How does an antibody grip a surface where greasy side chains sit among charged ones? This site on a nucleotide excision repair endonuclease from Oceanospirillales poses that problem. A helix carrying both acids and bases lies beside acidic loops and hydrophobic strand residues, so a binder has to cover nonpolar surface without stranding charges.

Target sequence: MESLEAIKREIESYHQNYRHSDLNPPNVSDIYNLFPKGELGGGENSWPSTWPNNGLPGVYFIFDEDLVLLYVGKAKNLGSRLSSYFKYASDRTCRVKDTSWRVKPHFLLTASVDRFFEAPSLEEYLIEKLQPSHNSIGVRG

Starting antibody variable domains: VH: EVQLVQSGAEVKKPGSSVKVSCKASGYSFRLYLTHWVRQAPGQGLEWIGYILPLLGETKYAQKFQGRVTLTSDKSTSTAYMELSSLRSEDTAVYYCARGRLLQGGLDVWGQGTTVTVSS VL: DIQMTQSPSSLSASVGDRVTITCRASEHISGYLSWYQQKPGKVPKLLIYNARNLQEGVPSRFSGSGSGTDFTLTISSLQPEDVATYYCQHEYFDSYTFGQGTRLEIK

Predicted complex (target, then binder):
């Protein structure tokens, strides 16, 4: 819960301090489950359902199985970027493509912005404030 | 189908405890808050607390701190609310409700469990 | 815990009227506020979340506005089926307090 509360606080703080008051806050999605157990049969916001904020520019957040934040990234197209990390295995379950993860990704969420040019600023702000373990120089670049 | 199904009505004596269950189906139970809300006859809604099953994390309304315990069983997708030291003022319908972690809102509600406390 | 004060406590309006219900938080809650409708004998139903977002399946005549401490639920054209009690609820991190409710009736 600590990581999610921090994300909400920092996105709110970024919006209040650095964005025009007439704009809506960045649209923060619910948690998406990459490895749903058979108990639920896939449900909403679970693999293989549509990526949250699919097709939109913004930032994404990758978590381990305990909701510890691993990585913050940006994309012009959030769905395309997430699909580059997470692929179908032969049994249609989720396969993590990138082998640089030191801890297995389990959950993600996204926050969309109006224009892609906002995404680098928001990403850098969030990396500074949240200090995700995989955003260190020399780990994921 | 997303739904919450609660245990049946309870009649209790003052000073005793009650434990209400809430079985979830159709969604990732671990990743949503399960809230508990009560409503006394003719009165408004009163928030009791929530649990996040993934982490076992709980929050309680100040009024109920020390008397309420929220638990969950991830293997059965069931949340529980136990309220102790019952008084006649605790007579109410008790609801469980699903809460979204980031978007908010209590978007799915159980059918309610009537708890009657009488001497 | 943050207190939520709704006004009015009750009101009567005619079919087709524009209806507004307000909710005030005792502390700044940003936009972390939801609105609920409860018809007699029924469980509550989510109408609005994050102050302004319409829940799926809710008629577009319902809308929400506000930020910080002052929030409004608006029904643009009252319908007979909108007779209910309406509740606001904040969702600001540590507590999730409801307002006292507003009873809406048709004249």
């Amino acid at each position: 819960m600590e990581s999610l509360e921090a994300i909400k606080r920092e996105i709110e703080s970024y919006h209040q301090n650095y964005r025009h008051s007439d704009l809506n806050p960045p649209n923060v999605s619910d948690i998406y489950n990459l490895f749903p157990k058979g108990e639920l049969g896939g449900g909403e916001n679970s693999w293989p359902s549509t990526w949250p904020n699919n097709g939109l520019p913004g930032v994404y957040f990758i978590f381990d199985e305990d909701l510890v934040l691993l990585y913050v990234g940006k994309a012009k197209n959030l769905g395309s970027r997430l699909s580059s990390y997470f692929k179908y295995a032969s049994d249609r379950t989720c396969r993590v493509k990138d082998t640089s993860w030191r801890v297995k990704p389990h959950f993600l969420l996204t926050a969309s912005v109006d224009r892609f040019f906002e995404a680098p600023s928001l990403e850098e702000y969030l990396i500074e404030k949240l200090q995700p373990s995989h955003n260190s120089i020399g780990v994921r670049g | 189908e997303v739904q919450l199904v609660q245990s049946g009505a309870e009649v209790k004596k003052p000073g005793s405890s009650v434990k209400v269950s809430c079985k979830a189906s159709g969604y990732s139970f671990r990743l949503y808050l399960t809230h508990w809300v009560r409503q006394a006859p003719g009165q408004g809604l009163e928030w009791i607390g929530y649990i996040l099953p993934l982490l076992g994390e709980t929050k309680y309304a100040q009024k109920f701190q020390g008397r309420v315990t929220l638990t969950s069983d991830k293997s059965t997708s069931t949340a529980y609310m136990e309220l102790s030291s019952l008084r006649s003022e605790d007579t109410a319908v008790y609801y469980c409700a699903r809460g979204r972690l980031l978007q908010g809102g209590l978007d799915v509600w159980g059918q309610g469990t009537t708890v009657t406390v009488s001497s | 815990d943050i207190q939520m004060t709704q006004s009015p406590s009750s009101l009567s309006a005619s079919v087709g009227d524009r209806v507004t219900i307000t909710c005030r938080a005792s502390e700044h809650i940003s936009g972390y506020l939801s609105w609920y409708q409860q018809k007699p004998g029924k469980v509550p139903k989510l109408l609005i979340y994050n102050a302004r977002n319409l829940q799926e399946g809710v008629p577009s005549r319902f809308s929400g506005s506000g930020s910080g401490t002052d929030f409004t639920l608006t029904i643009s054209s009252l319908q007979p089926e909108d007779v209910a009690t309406y509740y606001c609820q904040h969702e600001y991190f540590d507590s999730y307090t409801f307002g006292q409710g507003t009873r809406l009736e048709i004249k």

Residues are numbered sequentially along each chain. Nothing here is measured in a lab: the structures are computed, and so is every outcome. Each variant is built on, and compared with, the current lead.

## Variant 1: Heavy-chain 31 and 33

What happens with phenylalanine in place of heavy-chain Leu31 and asparagine in place of Leu33, both in CDR-H1?

Prediction: Affinity is much lower. Leu31 originally rests against target Ile31, Asn33 and Phe107, while Leu33 grazes target Met1. The variant cannot be placed reliably on the target, so no new contacts explain the loss. The starting design remains the lead.

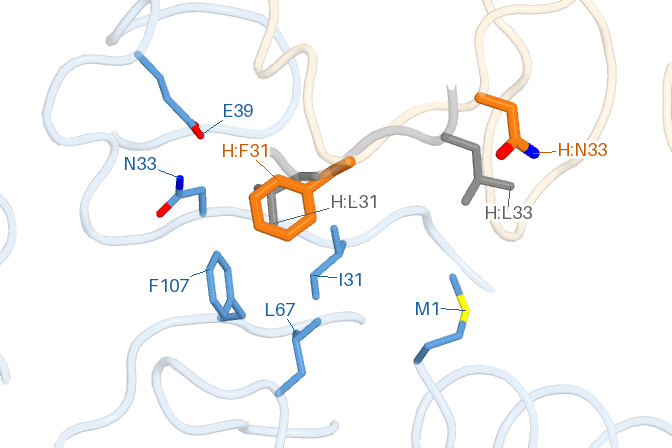
Heavy-chain Leu31 to phenylalanine and Leu33 to asparagine near target Met1, Ile31, Asn33 and Phe107, with old side chains gray, new ones orange and target residues blue. In every panel, a dashed line is a polar contact in that particular model; the description keeps to bonds found in a majority of the models.

## Variant 2: Heavy-chain 32 and 54, light-chain 91

What about lysine in place of heavy-chain Tyr32, phenylalanine in place of heavy-chain Leu54 and serine in place of light-chain Glu91?

Prediction: This variant comes out far ahead and becomes the current lead. In CDR-H1, Tyr32 skims target Glu44 and Asn45, whereas lysine skims target Asp30, bringing positive charge to an acidic area. In CDR-H2, phenylalanine covers target Leu67 and Phe107, as leucine does. In CDR-L3, Glu91 has no steady partner, but Ser91 hydrogen-bonds through its backbone to target Lys8. Heavy-chain Lys59 also gains a salt bridge to target Glu5. Any of the mutations could contribute.

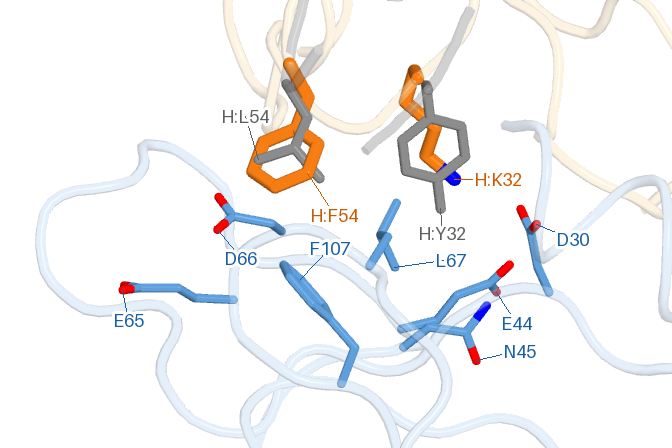
Phenylalanine at heavy-chain 54 and lysine at 32, with target Asp30, Glu44, Leu67 and Phe107.

## Variant 3: Heavy-chain 27, light-chain 30

How does arginine in place of heavy-chain Tyr27 fare alongside threonine in place of light-chain Ser30?

Prediction: It falls far behind. Tyr27 brushes target Leu40 and Gly41; arginine reaches Gly42 and Gly43, bonding to the Gly42 backbone. Threonine still touches target Glu12 but lacks serine's hydrogen bond to it. Heavy-chain Ser28 and Lys59 also lose polar links, plausibly outweighing arginine's gain.

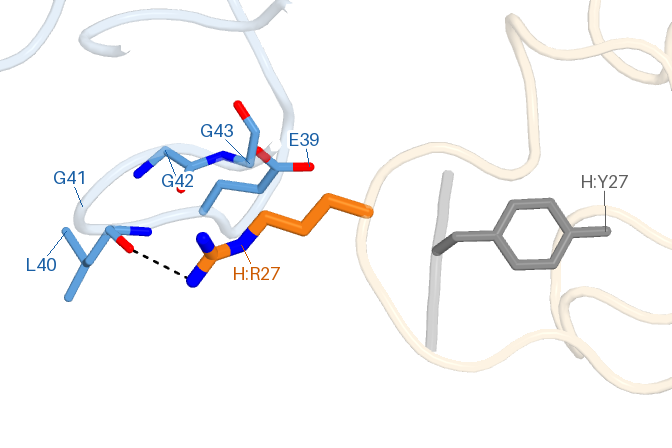
Arginine in place of heavy-chain Tyr27, beside target Leu40, Gly41, Gly42 and Gly43.

## Variant 4: Heavy-chain 52 and 103

What follows from phenylalanine in place of heavy-chain Leu52 and threonine in place of heavy-chain Gln103?

Prediction: Affinity is higher, and both mutations carry forward. The CDR-H2 ring keeps leucine's contact with target Met1 and adds Leu67. In CDR-H3, threonine meets target Val28 where glutamine meets Ser29. Both shifts favor nonpolar partners, which may explain the gain, though light-chain Asn50 and Tyr92 also acquire hydrogen bonds.

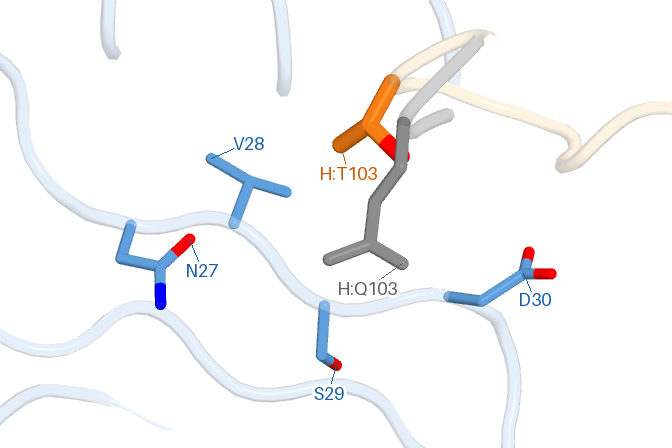
Threonine in place of heavy-chain Gln103, near target Val28 and Ser29.

## Variant 5: Heavy-chain 31

What does phenylalanine in place of heavy-chain Leu31 do alone?

Prediction: The variant comes out behind. Leucine lies against target Asn33 and Phe107, while the ring keeps only Phe107. Light-chain Tyr92 also loses its bond to target Gln16. Despite gains in CDR-H3, this spot seems to suit a smaller side chain.

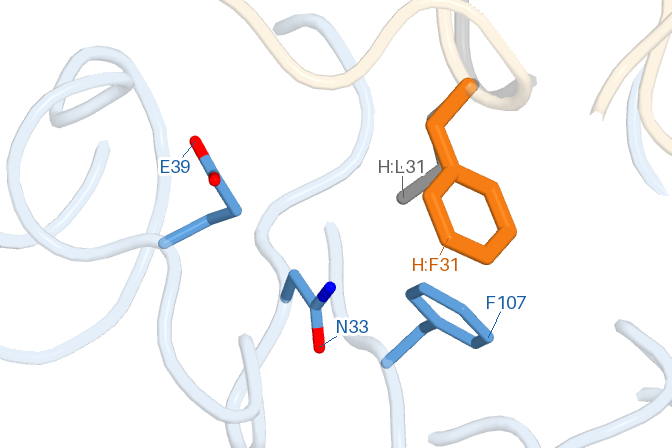
Phenylalanine in place of heavy-chain Leu31, with target Asn33, Glu39 and Phe107.

## Variant 6: Heavy-chain 52 and 55, light-chain 32

What results from leucine in place of heavy-chain Phe52, isoleucine in place of heavy-chain Leu55 and glutamate in place of light-chain Tyr32?

Prediction: Affinity drops sharply. Leu52 gives up target Leu67, while Ile55 keeps its predecessor's contact with target Met1. Glutamate, like tyrosine, lies against target Lys8 and adds a salt bridge. That new charge pair does not rescue the combination, perhaps because exposed charges are already well served by water.

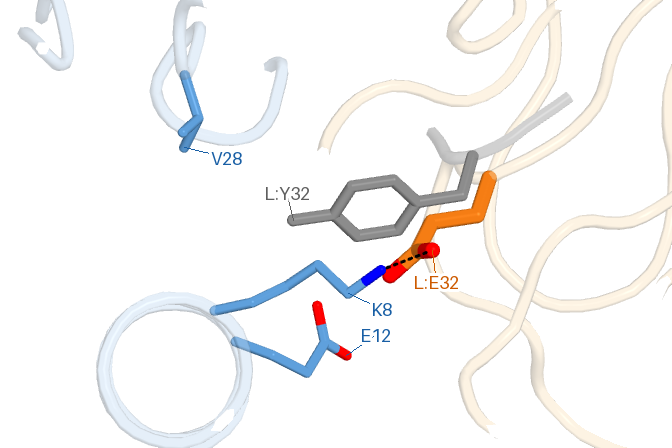
Glutamate in place of light-chain Tyr32, near target Lys8, Glu12 and Val28.

## Variant 7: Heavy-chain 102, light-chain 28

What is the effect of aspartate in place of heavy-chain Leu102 with asparagine in place of light-chain His28?

Prediction: Affinity is about the same, so the lead stays. In CDR-H3, leucine contacts target Leu4 and Lys8; aspartate instead sits by target Ser29 and the like-charged Asp30. Asparagine loses histidine's hydrogen bonds to target Glu12 and Gln16. These changes look costly, and the contacts do not explain the even result.

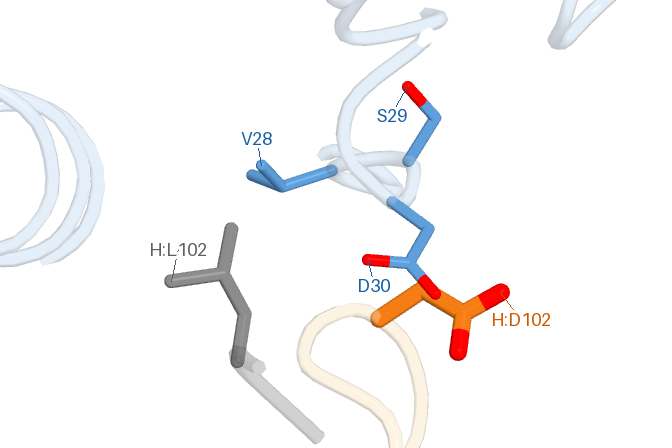
Aspartate in place of heavy-chain Leu102 near target Val28, Ser29 and Asp30, with the old binder overlaid on the new pose.

## Variant 8: Heavy-chain 26, light-chain 32

And aspartate in place of heavy-chain Gly26, with phenylalanine in place of light-chain Tyr32?

Prediction: The variant draws level, and neither mutation is kept. Heavy-chain position 26 only grazes the target loop around Leu40 either way. Phenylalanine preserves tyrosine's contact with target Lys8, suggesting the hydroxyl is dispensable.

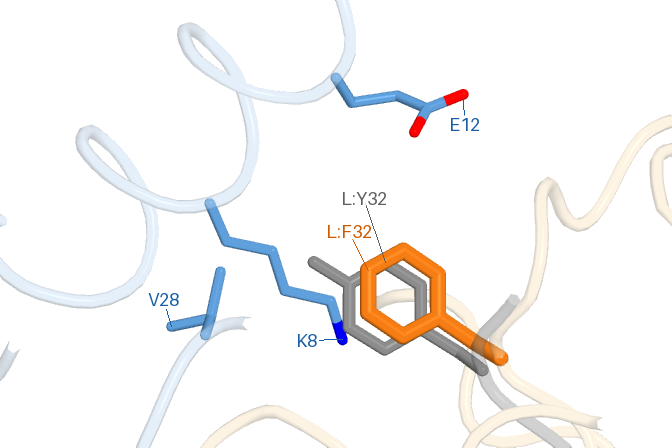
Phenylalanine in place of light-chain Tyr32, with target Lys8, Glu12 and Val28.

## Variant 9: Heavy-chain 102

What happens with phenylalanine in place of heavy-chain Leu102?

Prediction: This single mutation comes out ahead and joins the current lead. The ring retains leucine's contacts with target Leu4 and Lys8, including the backbone hydrogen bond to Lys8, and extends to target Ile7, Val28 and Leu109. It appears to fill a hydrophobic hollow between helix, loop and strand that leucine only partly uses.

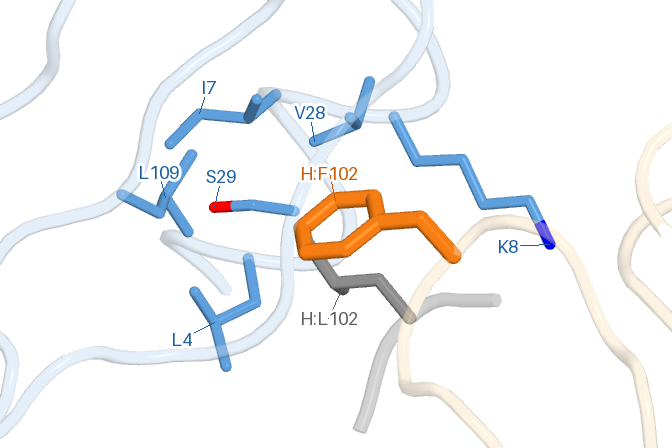
Phenylalanine in place of heavy-chain Leu102, among target Leu4, Ile7, Lys8, Val28 and Leu109.

## Variant 10: Heavy-chain 31

How does arginine in place of heavy-chain Leu31 fare?

Prediction: Affinity is lower. Leucine now touches target Ile31 and Phe107. Arginine keeps Phe107 and forms a salt bridge with target Glu39, but the pose shifts and neighboring heavy-chain Lys32 loses its links to target Asp30 and Asn45. As with phenylalanine, extra bulk here seems to cost more than it brings.

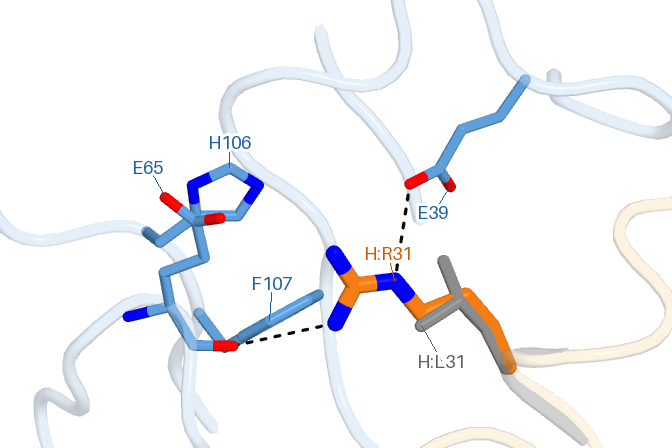
Arginine in place of heavy-chain Leu31 near target Glu39 and Phe107, with the old binder overlaid on the new pose.

## Variant 11: Heavy-chain 103, light-chain 93

What about tyrosine in place of heavy-chain Thr103 and tryptophan in place of light-chain Phe93?

Prediction: The pair lands behind the lead. Threonine lightly touches target Asn27 and Val28, while tyrosine finds no stable partner. Tryptophan covers target Lys8, Arg9 and Glu12 as phenylalanine does, adding a backbone bond to Lys8. However, heavy-chain Phe102 and light-chain Ser91 lose their own bonds to that lysine, so the larger rings may unsettle their neighbors.

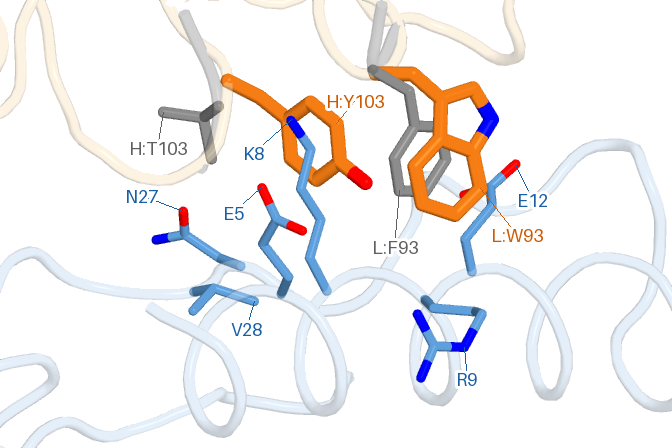
Tryptophan at light-chain 93 and tyrosine at heavy-chain 103, with target Lys8, Arg9, Glu12, Asn27 and Val28.

## Variant 12: Heavy-chain 57, light-chain 52

What comes of aspartate in place of heavy-chain Glu57 and asparagine in place of light-chain Arg52?

Prediction: Affinity is essentially unchanged, and the lead stands. The shorter acid settles against target Met1, which glutamate only brushes. In CDR-L2, asparagine replaces arginine's packing against target Asn24 with a hydrogen bond. Both positions appear to tolerate these modest exchanges.

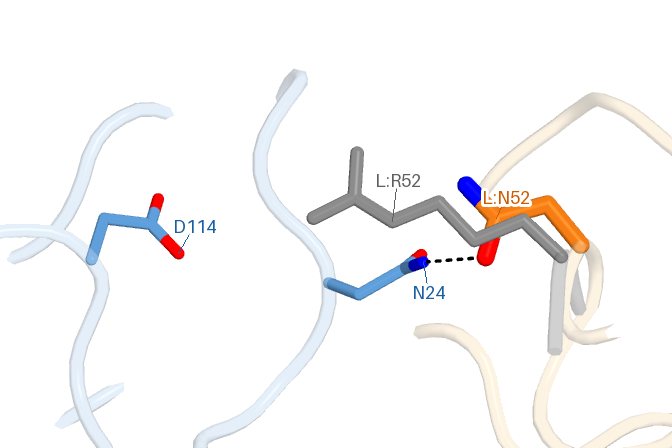
Asparagine in place of light-chain Arg52, near target Asn24 and Asp114.

## Variant 13: Heavy-chain 32 and 102, light-chain 30

What follows from tyrosine in place of heavy-chain Lys32, methionine in place of heavy-chain Phe102 and histidine in place of light-chain Ser30?

Prediction: Affinity is far lower. Tyrosine forfeits lysine's salt bridges to target Asp30 and Glu44 and its hydrogen bond to Asn45. Methionine retains target Leu4, Lys8 and Leu109 but trades Ile7 and Val28 for Ser29 and Asp30. Histidine touches target Glu12 without serine's hydrogen bond. Each loss is a plausible contributor.

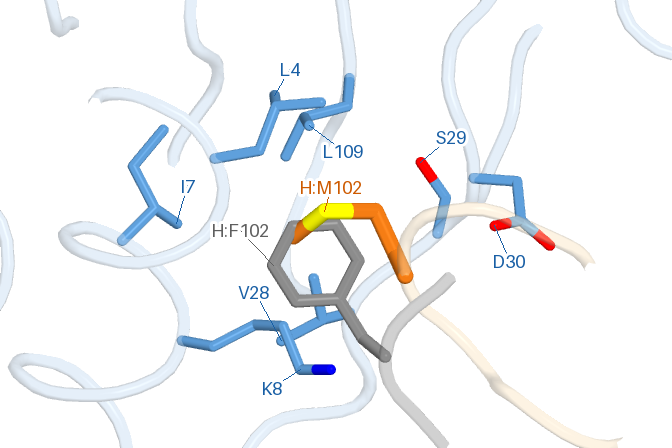
Methionine in place of heavy-chain Phe102, among target Leu4, Ile7, Val28, Asp30 and Leu109.

## Variant 14: Heavy-chain 31 and 101, light-chain 93

How about threonine in place of heavy-chain Leu31, tyrosine in place of heavy-chain Leu101 and arginine in place of light-chain Phe93?

Prediction: The variant ties with the lead and is set aside. Threonine keeps target Ile31 but loses Phe107. Tyrosine leaves leucine's partners, target Asp30 and Ile31, for the helix at Leu4, Glu5 and Lys8. Arginine replaces the ring's packing with hydrogen bonds and a salt bridge to target Glu12, but sits near the like-charged target Arg9. Gains and losses may cancel.

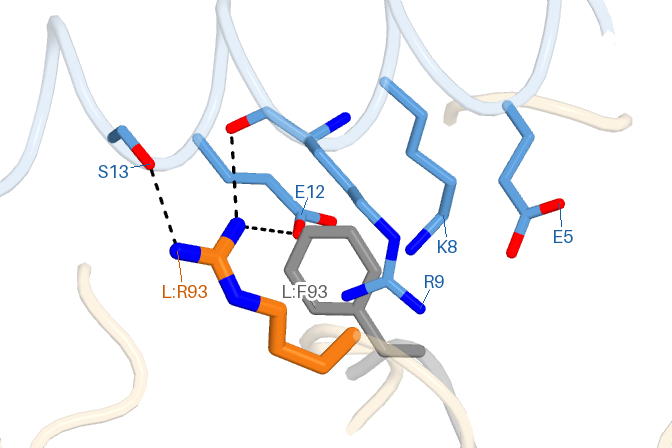
Arginine in place of light-chain Phe93, beside target Lys8, Arg9, Glu12 and Ser13.

## Variant 15: Light-chain 31 and 93

What happens with valine in place of light-chain Gly31 and leucine in place of light-chain Phe93?

Prediction: This one comes out far behind. Valine presses on target Pro25, which glycine only skims. Leucine contacts target Glu5 and Arg9, giving up the ring's hold on Lys8 and Glu12. Light-chain Tyr92 also loses its bonds to target Glu12 and Gln16, suggesting a looser fit along the helix.

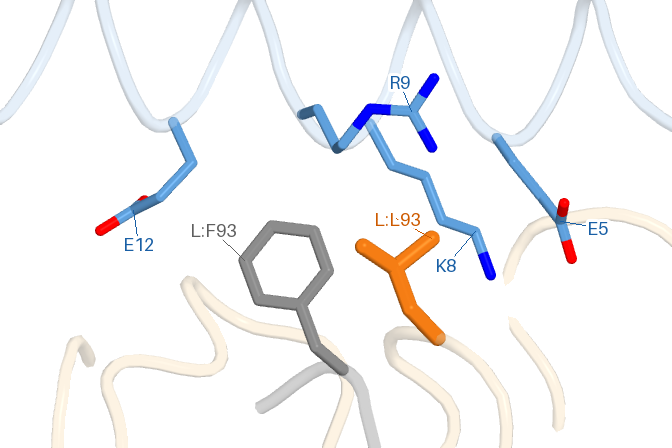
Leucine in place of light-chain Phe93, with target Glu5, Lys8, Arg9 and Glu12.

## Variant 16: Heavy-chain 30, light-chain 91

What is the effect of threonine in place of heavy-chain Arg30 with aspartate in place of light-chain Ser91?

Prediction: Affinity is lower. Threonine makes no lasting contact where arginine forms a salt bridge with target Glu39. Aspartate loses serine's backbone bond to target Lys8, despite their opposite charges, and heavy-chain Phe102 loses its bond there too. Either mutation could be responsible.

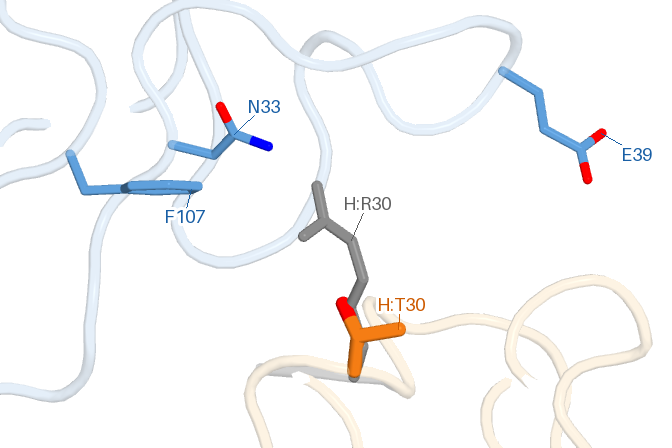
Threonine in place of heavy-chain Arg30, near target Asn33, Glu39 and Phe107.

## The resulting design

Variant 9 is the best overall, with a confidently modelled interface and much higher predicted affinity than the start. It carries heavy-chain Lys32, Phe52, Phe54, Thr103 and Phe102, plus light-chain Ser91.

Final sequence: VH: EVQLVQSGAEVKKPGSSVKVSCKASGYSFRLKLTHWVRQAPGQGLEWIGYIFPFLGETKYAQKFQGRVTLTSDKSTSTAYMELSSLRSEDTAVYYCARGRLFTGGLDVWGQGTTVTVSS VL: DIQMTQSPSSLSASVGDRVTITCRASEHISGYLSWYQQKPGKVPKLLIYNARNLQEGVPSRFSGSGSGTDFTLTISSLQPEDVATYYCQHSYFDSYTFGQGTRLEIK

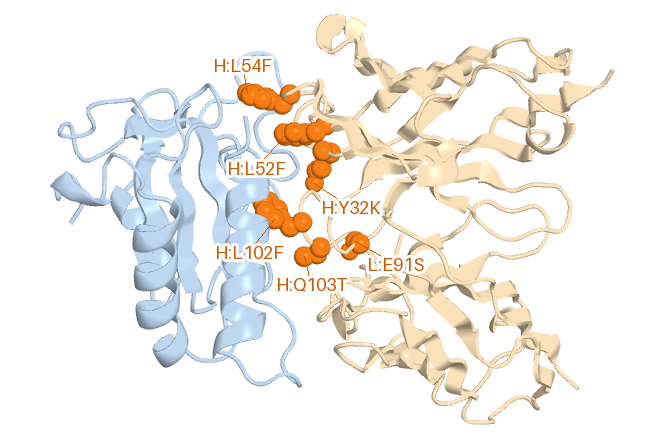
The final complex, with the target pale blue, the binder pale orange and side chains that differ from the start as orange spheres.

## What this target wants

The predictions favor aromatic rings on the hydrophobic patches. The clearest case is heavy-chain Phe102, against target Leu4, Ile7, Val28 and Leu109. Heavy-chain Phe52 and Phe54 cover target Leu67 and its surroundings, though each arrives with other mutations. At heavy-chain 31, leucine does better than bulkier phenylalanine or arginine.

For the acidic loops, the predictions favor positive side chains: heavy-chain Arg30, Lys32 and Arg98 pair with target Glu39, Asp30 and Glu44. Along the target helix, they favor heavy-chain Lys59 opposite Glu5, small light-chain serines at 30 and 91 near Glu12 and Lys8, and light-chain Tyr92 and Phe93 against the helix face. Most of these preferences rest on combined mutations.

The changes to avoid are those that disturb this network, especially the backbone bonds to target Lys8. A new salt bridge is not enough by itself: variants that gain one can still come out behind in the prediction when nearby packing or hydrogen bonds are lost.